Design review: a nanobody against Klebsiella TolA

The starting nanobody covered the side of a target helix, the strand at the end of the target chain and parts of the nearby loops. The target was the cell envelope integrity protein TolA from Klebsiella, and the sequence used may represent only one domain of it.

Target sequence: MTCLFAPSLGNLGSPTFPPEHSKIVVYAAQIRNAIVAEMYEPDAYKGKACSIRIYLQPDGSVNSATAKEGDAKLCKAAISAITRAKIPAAPDNETYQRVKNAALDFRL

Starting nanobody (VHH): QVQLVETGGGLVQPGGSLRLSCTASGFTFGLNIETWYRQAPGKQRELVAVIVSFIDETNYTDSVRGRFTISRDNTKNMVYLQMNSLKPEDTAVYYCNVLGTSSWGQGTQVTVSS

This is the structural model for those sequences.
């Protein structure tokens, strides 16, 4: 039987959340989701890590993505995913200033 | 599938401290956003703390700000909640979670009582 009849009414005790807490956390989640959506075959990199520094523009485009250390194949895949990611524009300058220089630690 | 296990709860007197730990298993990226929630009897589960380690951001609900600290050890895939200056109103079951998942552990009981 498919999940078409899943009882949405049964979510009362352990609902899927957390609620968004601040616009910085919301925007960070959007950045993460955009990047993760472009990662292919993550099981191929089990036990591998890559540290990447990115710099964003206010419109969400990635100005630079630099691998600092890690597995060469994972780092190449992660930079490719970052380049393809469709990151939305920051909602305001305060949020942009907090997220513009991020240290991504791809650890699988 | 992410599986979550909370540990570190216990009975403590007012003013005491506890450190909660959350172990995540399953395949994860180091871009997760991790949270702590708590639920007291008869109350809704409430957000306590959030960490976004890739931009060095943390945030807390007002009732715990300055007393609780969330942290992450990426090499161990562990999330912690250091709870200081505990009060009876902090009594609850504490849960960790990864933002965007529906997976919950059994939680860890924290009881603050004299």
């Amino acid at each position: 039987m498919t999940c078409l009849f899943a009882p949405s009414l049964g979510n009362l005790g352990s609902p899927t959340f957390p609620p968004e807490h601040s616009k910085i956390v919301v925007y960070a989640a959007q950045i993460r989701n955009a990047i993760v959506a472009e990662m292919y075959e993550p099981d191929a990199y089990k036990g591998k890590a890559c540290s990447i520094r990115i710099y964003l523009q206010p419109d969400g485009s990635v100005n630079s993505a630099t691998a600092k250390e890690g597995d060469a194949k994972l780092c190449k895949a992660a930079i490719s995913a970052i380049t393809r990611a469709k990151i939305p524009a920051a909602p305001d300058n305060e949020t942009y200033q907090r997220v513009k220089n991020a240290a991504l630690d791809f650890r699988l | 599938q992410v599986q979550l296990v909370e540990t570190g709860g216990g009975l403590v007197q007012p003013g005491g401290s506890l450190r909660l730990s959350c172990t995540a298993s399953g395949f994860t990226f180091g871009l997760n956003i991790e949270t702590w929630y708590r639920q007291a009897p008869g109350k809704q589960r409430e957000l306590v703390a959030v960490i976004v380690s890739f931009i060095d951001e943390t945030n807390y609900t007002d009732s715990v700000r300055g007393r609780f600290t969330i942290s992450r050890d990426n090499t161990k895939n562990m999330v912690y909640l250091q709870m200081n200056s505990l009060k009876p109103e902090d009594t609850a079951v504490y849960y960790c979670n990864v933002l965007g998942t529906s997976s919950w552990g059994q939680g860890t009981q924290v009881t603050v009582s004299s």

Every structure and binding outcome here came from computation, not from experiment. Each variant was made from the best design so far and compared with it. Residues are numbered sequentially along each chain, not by an antibody scheme.

Variant 1. The binder bearing T101N was predicted to stick to the target better than the starting design. In the binder's CDR3, Thr101 had only grazed target Thr16, and Asn101 made no steady contact. The pose shifted, bringing binder Phe27 against target Leu108, while binder Gly30 lost its backbone hydrogen bond with target Asp105. Any benefit was probably indirect. T101N was carried forward.

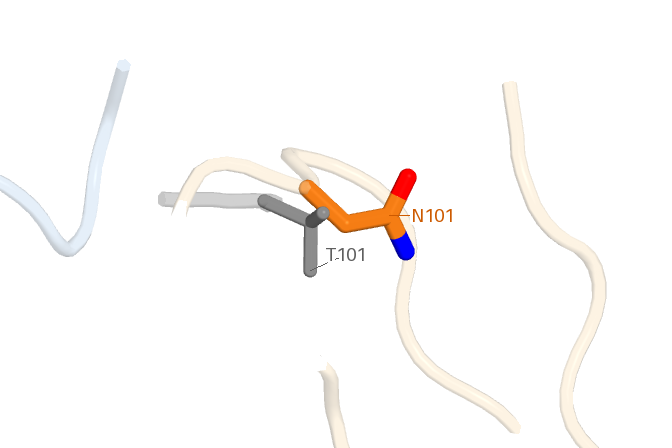
T101N, with no target residue near enough to draw; close-ups show the old side chain in gray, the new one in orange and target residues in blue. Here and below, any dashes link polar atoms that lie close in one sampled model; some don't hold up in repeat predictions, and the text doesn't count them.

Variant 2. I33V produced much looser predicted binding than the best design so far. Binder Ile33, in CDR1, had rested on Ala28 and Ala29 of the target helix, whereas the shorter valine met target Val25. The binder moved, gaining some CDR1 contacts but losing packing through its Phe29, Val50 and Phe54. Isoleucine's extra carbon may have been needed to reach the shallow alanine patch.

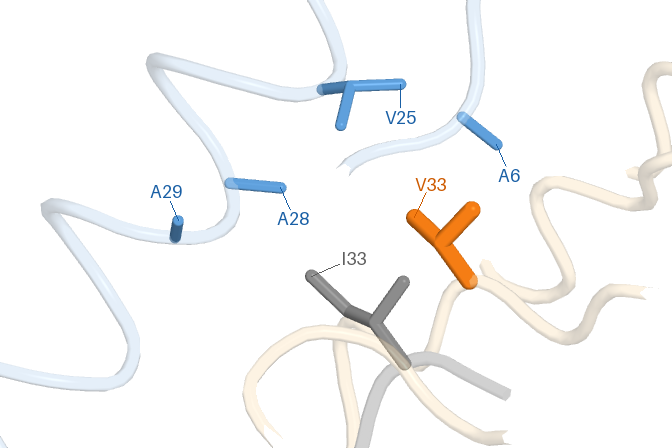
I33V beside target Ala6, Val25, Ala28 and Ala29.

Variant 3. G100L was predicted to leave the nanobody a far poorer binder. Gly100, in CDR3, had no steady contact, and the leucine reached target Ser8. As the pose shifted, binder Phe29 exchanged target Pro42 for Phe106. A greasy side chain gains little from a small polar serine, and the loop may have needed glycine's flexibility.

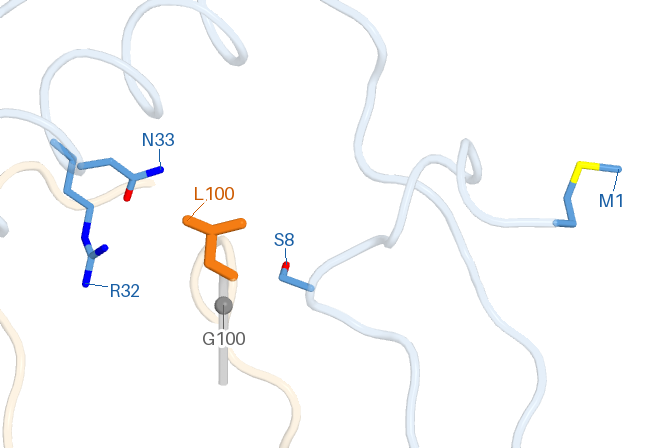
G100L among target Met1, Ser8, Arg32 and Asn33.

Variant 4. With T28F, the modelled grip on the target tightened. Binder Thr28, in CDR1, had only brushed target Arg107 and Leu108, but the phenylalanine settled against target Val36, Pro42 and Leu108. Binder Phe29 gave up Val36 as the pose adjusted. The large ring probably covered this nonpolar patch as a small, polar threonine could not. T28F was kept alongside T101N.

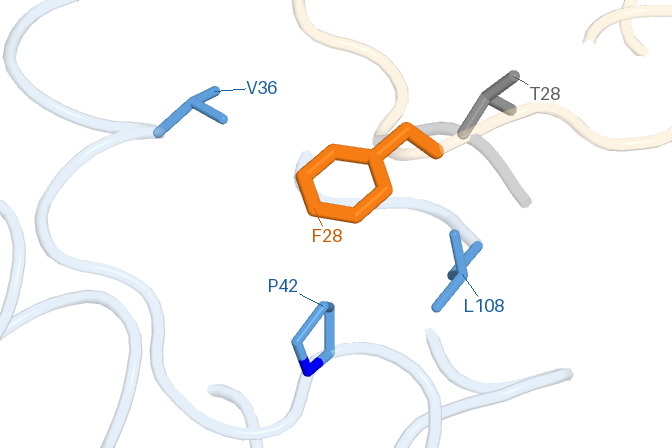
T28F with target Val36, Pro42 and Leu108.

Variant 5. V52P sent predicted binding sharply downward. Binder Val52, in CDR2, had lain only lightly against target Val25 and Ala28, and proline kept a faint touch on Val25. The larger losses were nearby, in the shifted pose: binder Val50 left target Val25, binder Ile55 left target Ala102, and binder Phe54 lost its backbone hydrogen bond with target Ala103. Proline's constrained backbone may have distorted CDR2.

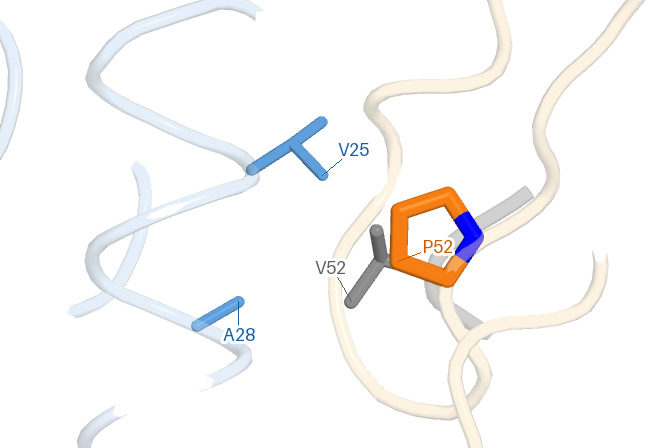
V52P next to target Val25 and Ala28.

Variant 6. The L99N binder was predicted to stick less well than the best design so far. Leu99, in CDR3, had packed against target Leu9 and His21, while the asparagine lay against target Arg32 and hydrogen-bonded to it. The pose moved and binder Leu31 also engaged that arginine, but binder Asn32 lost its own bond to it and binder Phe28 left target Pro42. The new polar contacts apparently did not repay these losses.

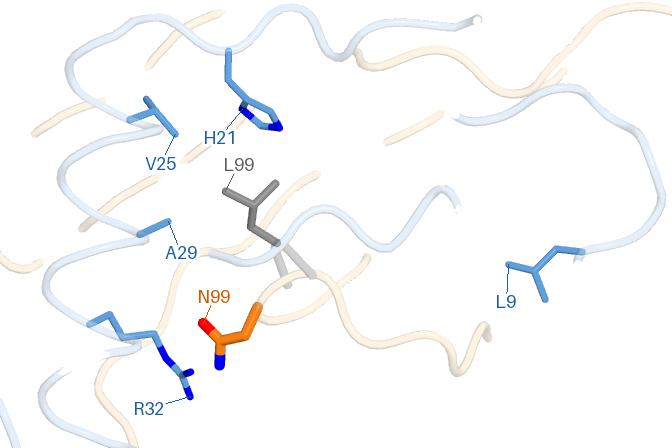
L99N among target Leu9, His21, Val25, Ala29 and Arg32.

Variant 7. I33N gave much looser binding in the model. The asparagine formed a hydrogen bond to the backbone of target Val25, in place of isoleucine's packing on target Ala28 and Ala29. The pose shifted, and binder Glu57 came away from target Ile24. Both this change and I33V abandoned the two alanines, suggesting that the position needed a nonpolar side chain with enough reach.

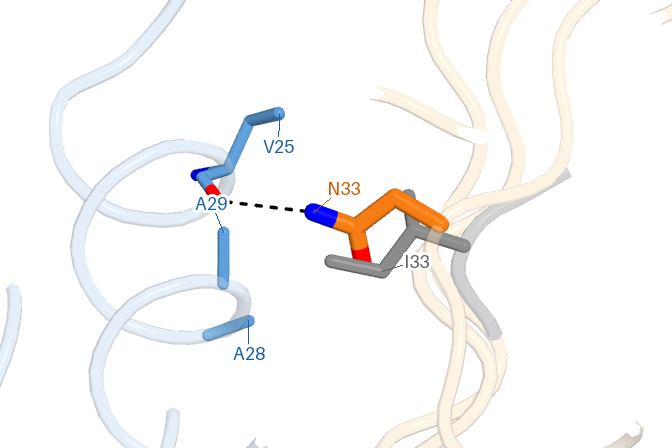
I33N beside target Val25, Ala28 and Ala29.

Variant 8. F29W was expected to make the nanobody a poorer binder. In this comparison, binder Phe29 of CDR1 only skimmed target Arg107, and the tryptophan skimmed target Asp105 and Arg107. Binder Val52 gained packing on target Ala28. The larger ring found no firm partner, but the contacts did not explain the decline.

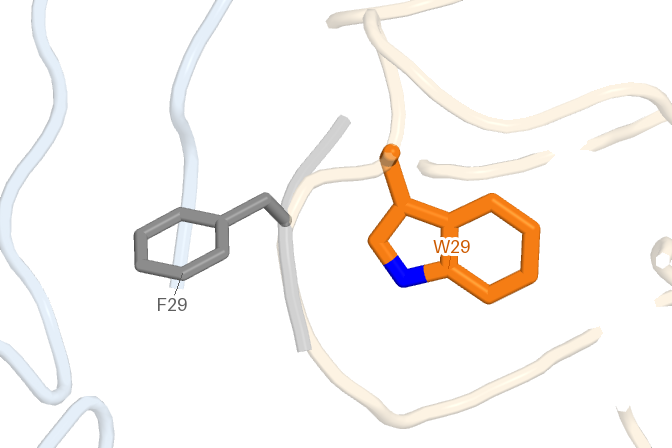
F29W, with the old binder laid onto the new pose and no target residue close enough to draw.

Variant 9. The predicted grip of the F54A variant loosened. Binder Phe54, in CDR2, had spanned target Ala28 on the helix and Leu104 on the strand, while its backbone hydrogen-bonded with target Ala103. Alanine kept that bond in a shifted pose but lost both packing contacts, which suggested that the ring itself contributed.

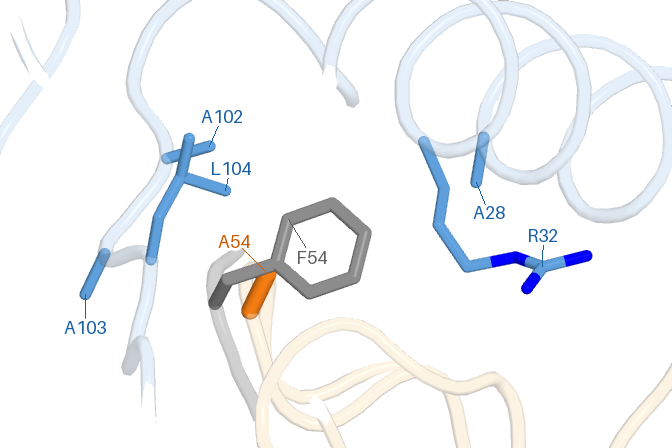
F54A with target Ala28, Arg32, Ala102, Ala103 and Leu104.

Variant 10. For N32G, the direction of predicted binding was steeply downward. Binder Asn32, in CDR1, had hydrogen-bonded to target Arg32, and glycine made no steady contact. The binder shifted and picked up packing elsewhere, but its Phe28 left target Pro42 and its Ile55 left target Ala102. Losing the bond and making the loop more flexible may both have mattered.

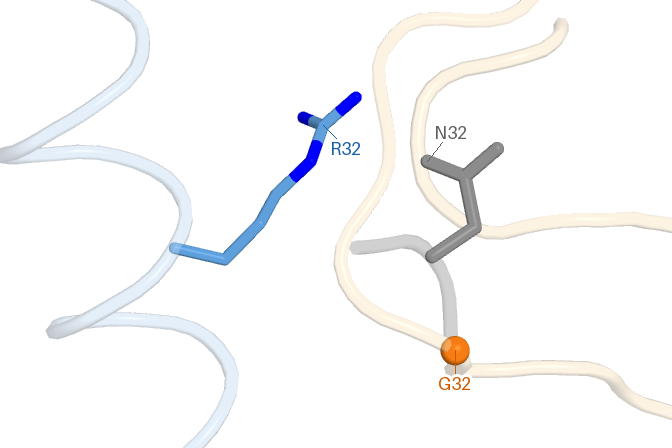
N32G opposite target Arg32.

Variant 11. The binder carrying I55V was modelled as sticking worse than the best design so far. At this CDR2 position, valine packed on target Val99 and Ala102 just as isoleucine had. Binder Val52 gained contact with target Val25, while framework Asn74 lost a backbone hydrogen bond to target Arg107. The smaller side chain may have filled the site less snugly, though the contacts gave no clear cause.

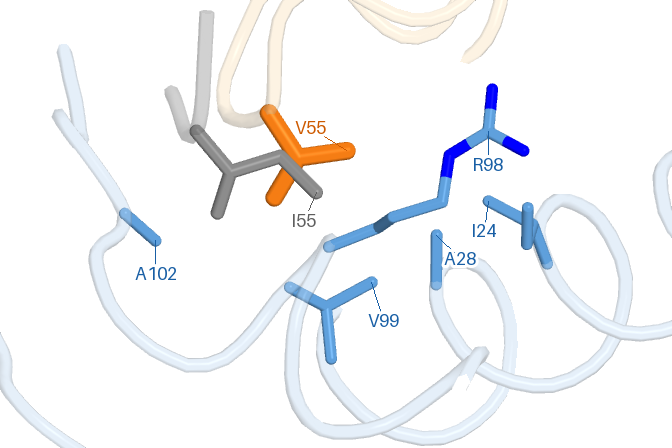
I55V among target Ile24, Ala28, Arg98, Val99 and Ala102.

Variant 12. L99D resulted in looser predicted binding. The aspartate packed against target Arg32 and formed a salt bridge with it, but leucine's contacts with target Leu9 and His21 disappeared as the pose shifted. As with L99N, binder Asn32 lost its hydrogen bond to the arginine. Even a complementary charge seemed a poor exchange for the existing arrangement.

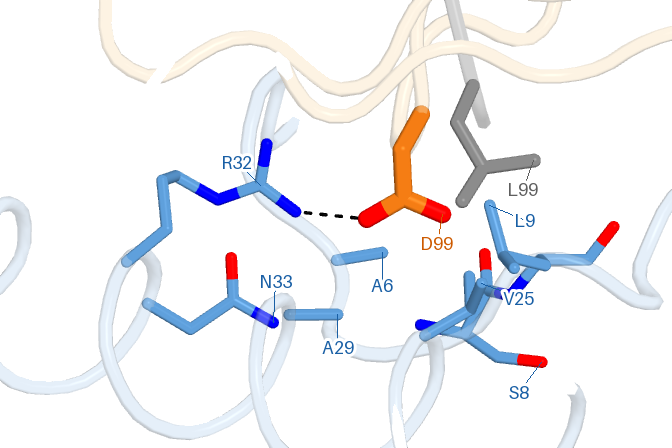
L99D with target Ala6, Ser8, Leu9, Val25, Ala29, Arg32 and Asn33.

Variant 13. L99Y was predicted to yield a much poorer binder. The tyrosine lay on target Ala29 instead of Leu9 and His21, and in the altered pose binder Glu57 gained packing on target Arg98. Bulk alone did not replace leucine, perhaps because a long, flat ring could not fit where the branched side chain had.

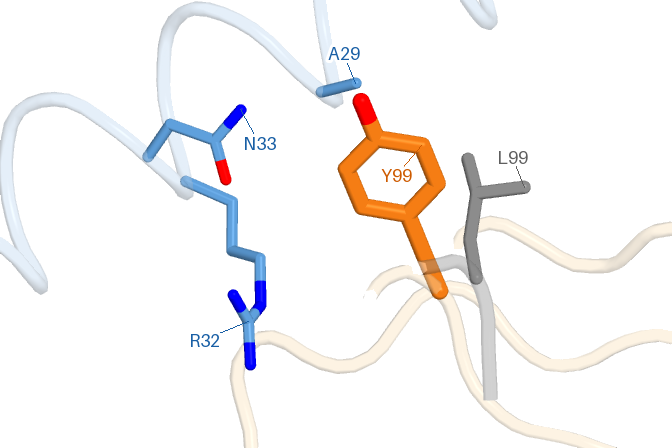
L99Y near target Ala29, Arg32 and Asn33, with the old binder laid onto the new pose.

Variant 14. With L99P, the computed grip loosened greatly. Proline made only glancing contact with target Arg32. The binder shifted and, despite some new contacts, its Leu31, Val50 and Ile55 left target Phe106, Val25 and Ala102, respectively. Proline may have strained CDR3, but it also shared a loss with the asparagine, aspartate and tyrosine: none packed on target Leu9 or His21.

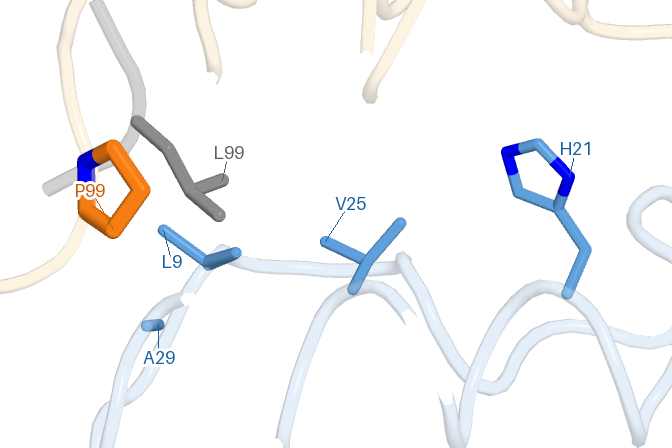
L99P beside target Leu9, His21, Val25 and Ala29.

Variant 15. F54V moved predicted binding far downward. Valine packed on target Ala102 and Ala103, giving up both the ring's span from target Ala28 to Leu104 and the backbone bond with Ala103. Binder Phe28, Val50 and Ile55 also lost contacts as the pose moved. Alanine had kept the backbone bond and suffered less, so valine's branching next to the backbone may have added a penalty to the loss of the ring.

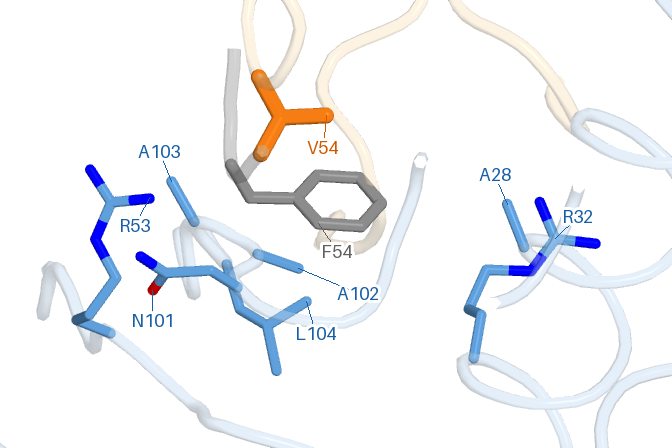
F54V among target Ala28, Arg32, Arg53, Asn101, Ala102, Ala103 and Leu104.

Variant 16. The binder bearing E57Y was predicted to stick better than the best design so far. Glu57, in CDR2, had packed on target Ile24 and formed a salt bridge with target Arg98. Tyrosine gave up the bridge but packed on target His21, Ile24, Val25 and Arg98, and hydrogen-bonded to His21. Binder Ile55 and Asp56 gained backbone hydrogen bonds to Arg98, and binder Phe54 reached target Arg32. A ring with a polar tip appeared to suit this mixed surface better than a charge. E57Y was carried forward with T28F+T101N.

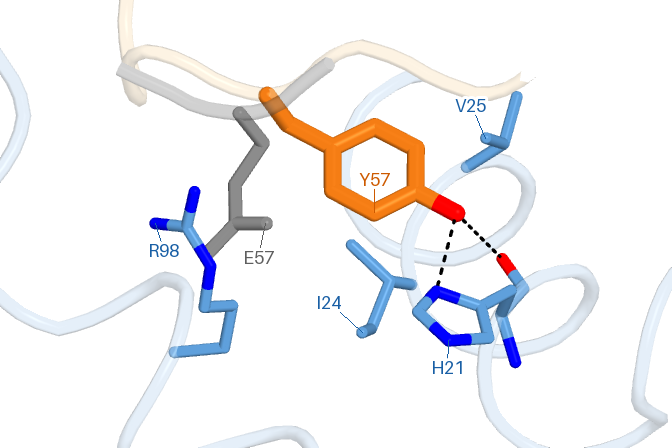
E57Y with target His21, Ile24, Val25 and Arg98.

Variant 17. L31R led to much looser modelled binding. Binder Leu31, in CDR1, had packed on Leu104 and Phe106 of the target strand, whereas arginine merely grazed target Asp105 and Arg107. Binder Phe29 and Asn74 lost their hydrogen bonds to that strand, although binder Leu99 gained packing. A long, charged side chain probably could not settle on this nonpolar site and disturbed its neighbors.

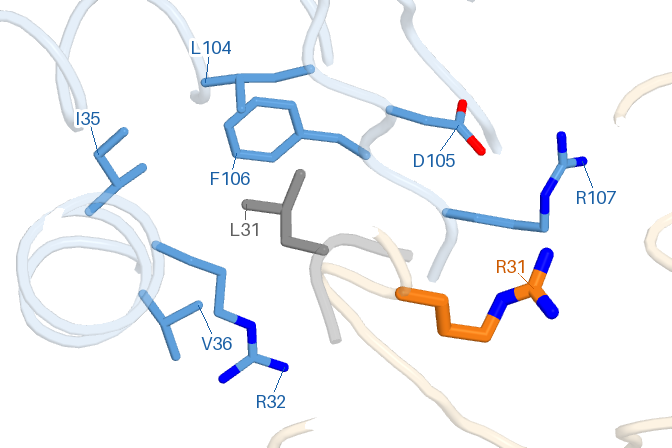
L31R among target Arg32, Ile35, Val36, Leu104, Asp105, Phe106 and Arg107.

Variant 18. D56P was predicted to leave binding essentially unchanged. Binder Asp56, in CDR2, had made a backbone hydrogen bond to target Arg98, which proline only touched lightly. Binder Ile55 also lost its bond to Arg98, while binder Val52 gained packing on target Ala28. Either those bonds were worth little or the packing offset them. The change was not kept.

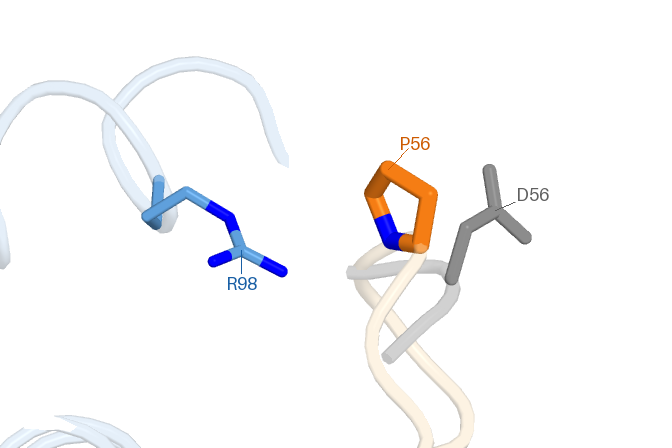
D56P next to target Arg98.

Variant 19. The predicted grip of the L31A variant loosened. Alanine only brushed target Arg32, Leu104 and Asp105, where leucine had packed on target Leu104 and Phe106. Binder Phe54 also lost contact with the arginine. The decline was smaller than with L31R, consistent with both changes losing the nonpolar packing and only arginine also disrupting the hydrogen bonds to the strand.

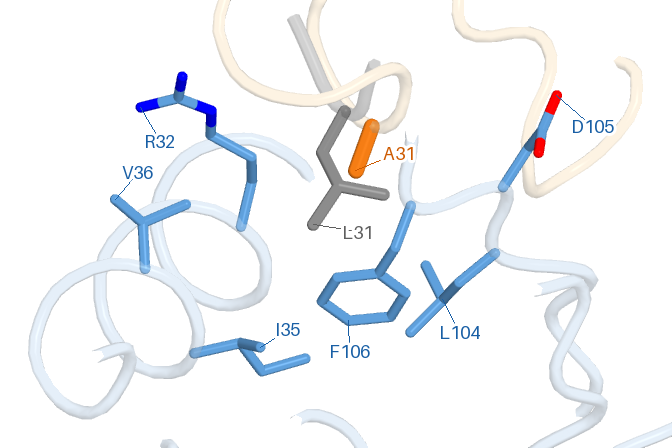
L31A with target Arg32, Ile35, Val36, Leu104, Asp105 and Phe106.

The best design overall was variant 16, T28F+E57Y+T101N. It was predicted to bind far better than the starting nanobody, and its interface was modelled with confidence.

Final sequence: QVQLVETGGGLVQPGGSLRLSCTASGFFFGLNIETWYRQAPGKQRELVAVIVSFIDYTNYTDSVRGRFTISRDNTKNMVYLQMNSLKPEDTAVYYCNVLGNSSWGQGTQVTVSS

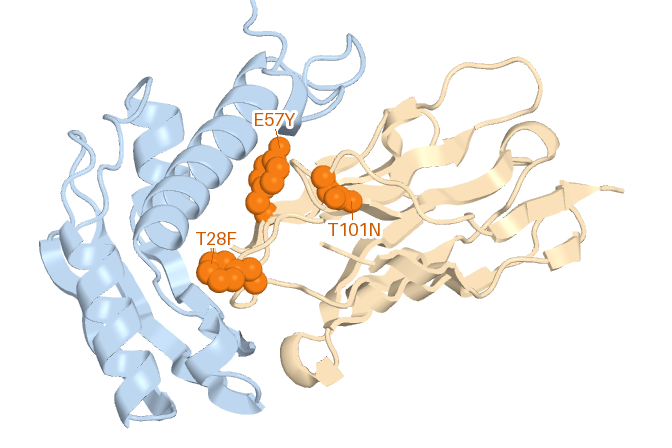
The whole final complex, with the target in pale blue, the binder in pale orange and the side chains that differ from the start as orange spheres.

The predictions favored a binder that covered the target's nonpolar patches with well-fitted side chains. In CDR1, that meant an aromatic ring at position 28 against target Val36, Met39 and Pro42, leucine at 31 on target Leu104 and Phe106, and isoleucine at 33 on target Ala28 and Ala29. Binder Phe29, preferred over tryptophan, packed on target Met39, Pro42, Phe106 and Leu108 in the final model. In CDR2, they favored phenylalanine at 54 between helix and strand, isoleucine at 55 on target Val99 and Ala102, and tyrosine at 57 across target His21, Ile24, Val25 and Arg98. In CDR3, they favored leucine at 99 against target Leu9, glycine at 100 and, for less clear reasons, asparagine at 101.

The favored polar contacts were binder Asn32 to target Arg32, binder Tyr57 to target His21, and the hydrogen bonds from binder Phe29, Gly30, Phe54 and Asn74 to the target strand. The predictions argued against shrinking the nonpolar side chains at binder positions 31, 33, 54 and 55, or trading their kind of packing for a polar or charged group, as at 31, 33 and 99. They also disfavored added bulk at 29, 99 and 100, and proline at 52 or 99, although proline was tolerated at 56.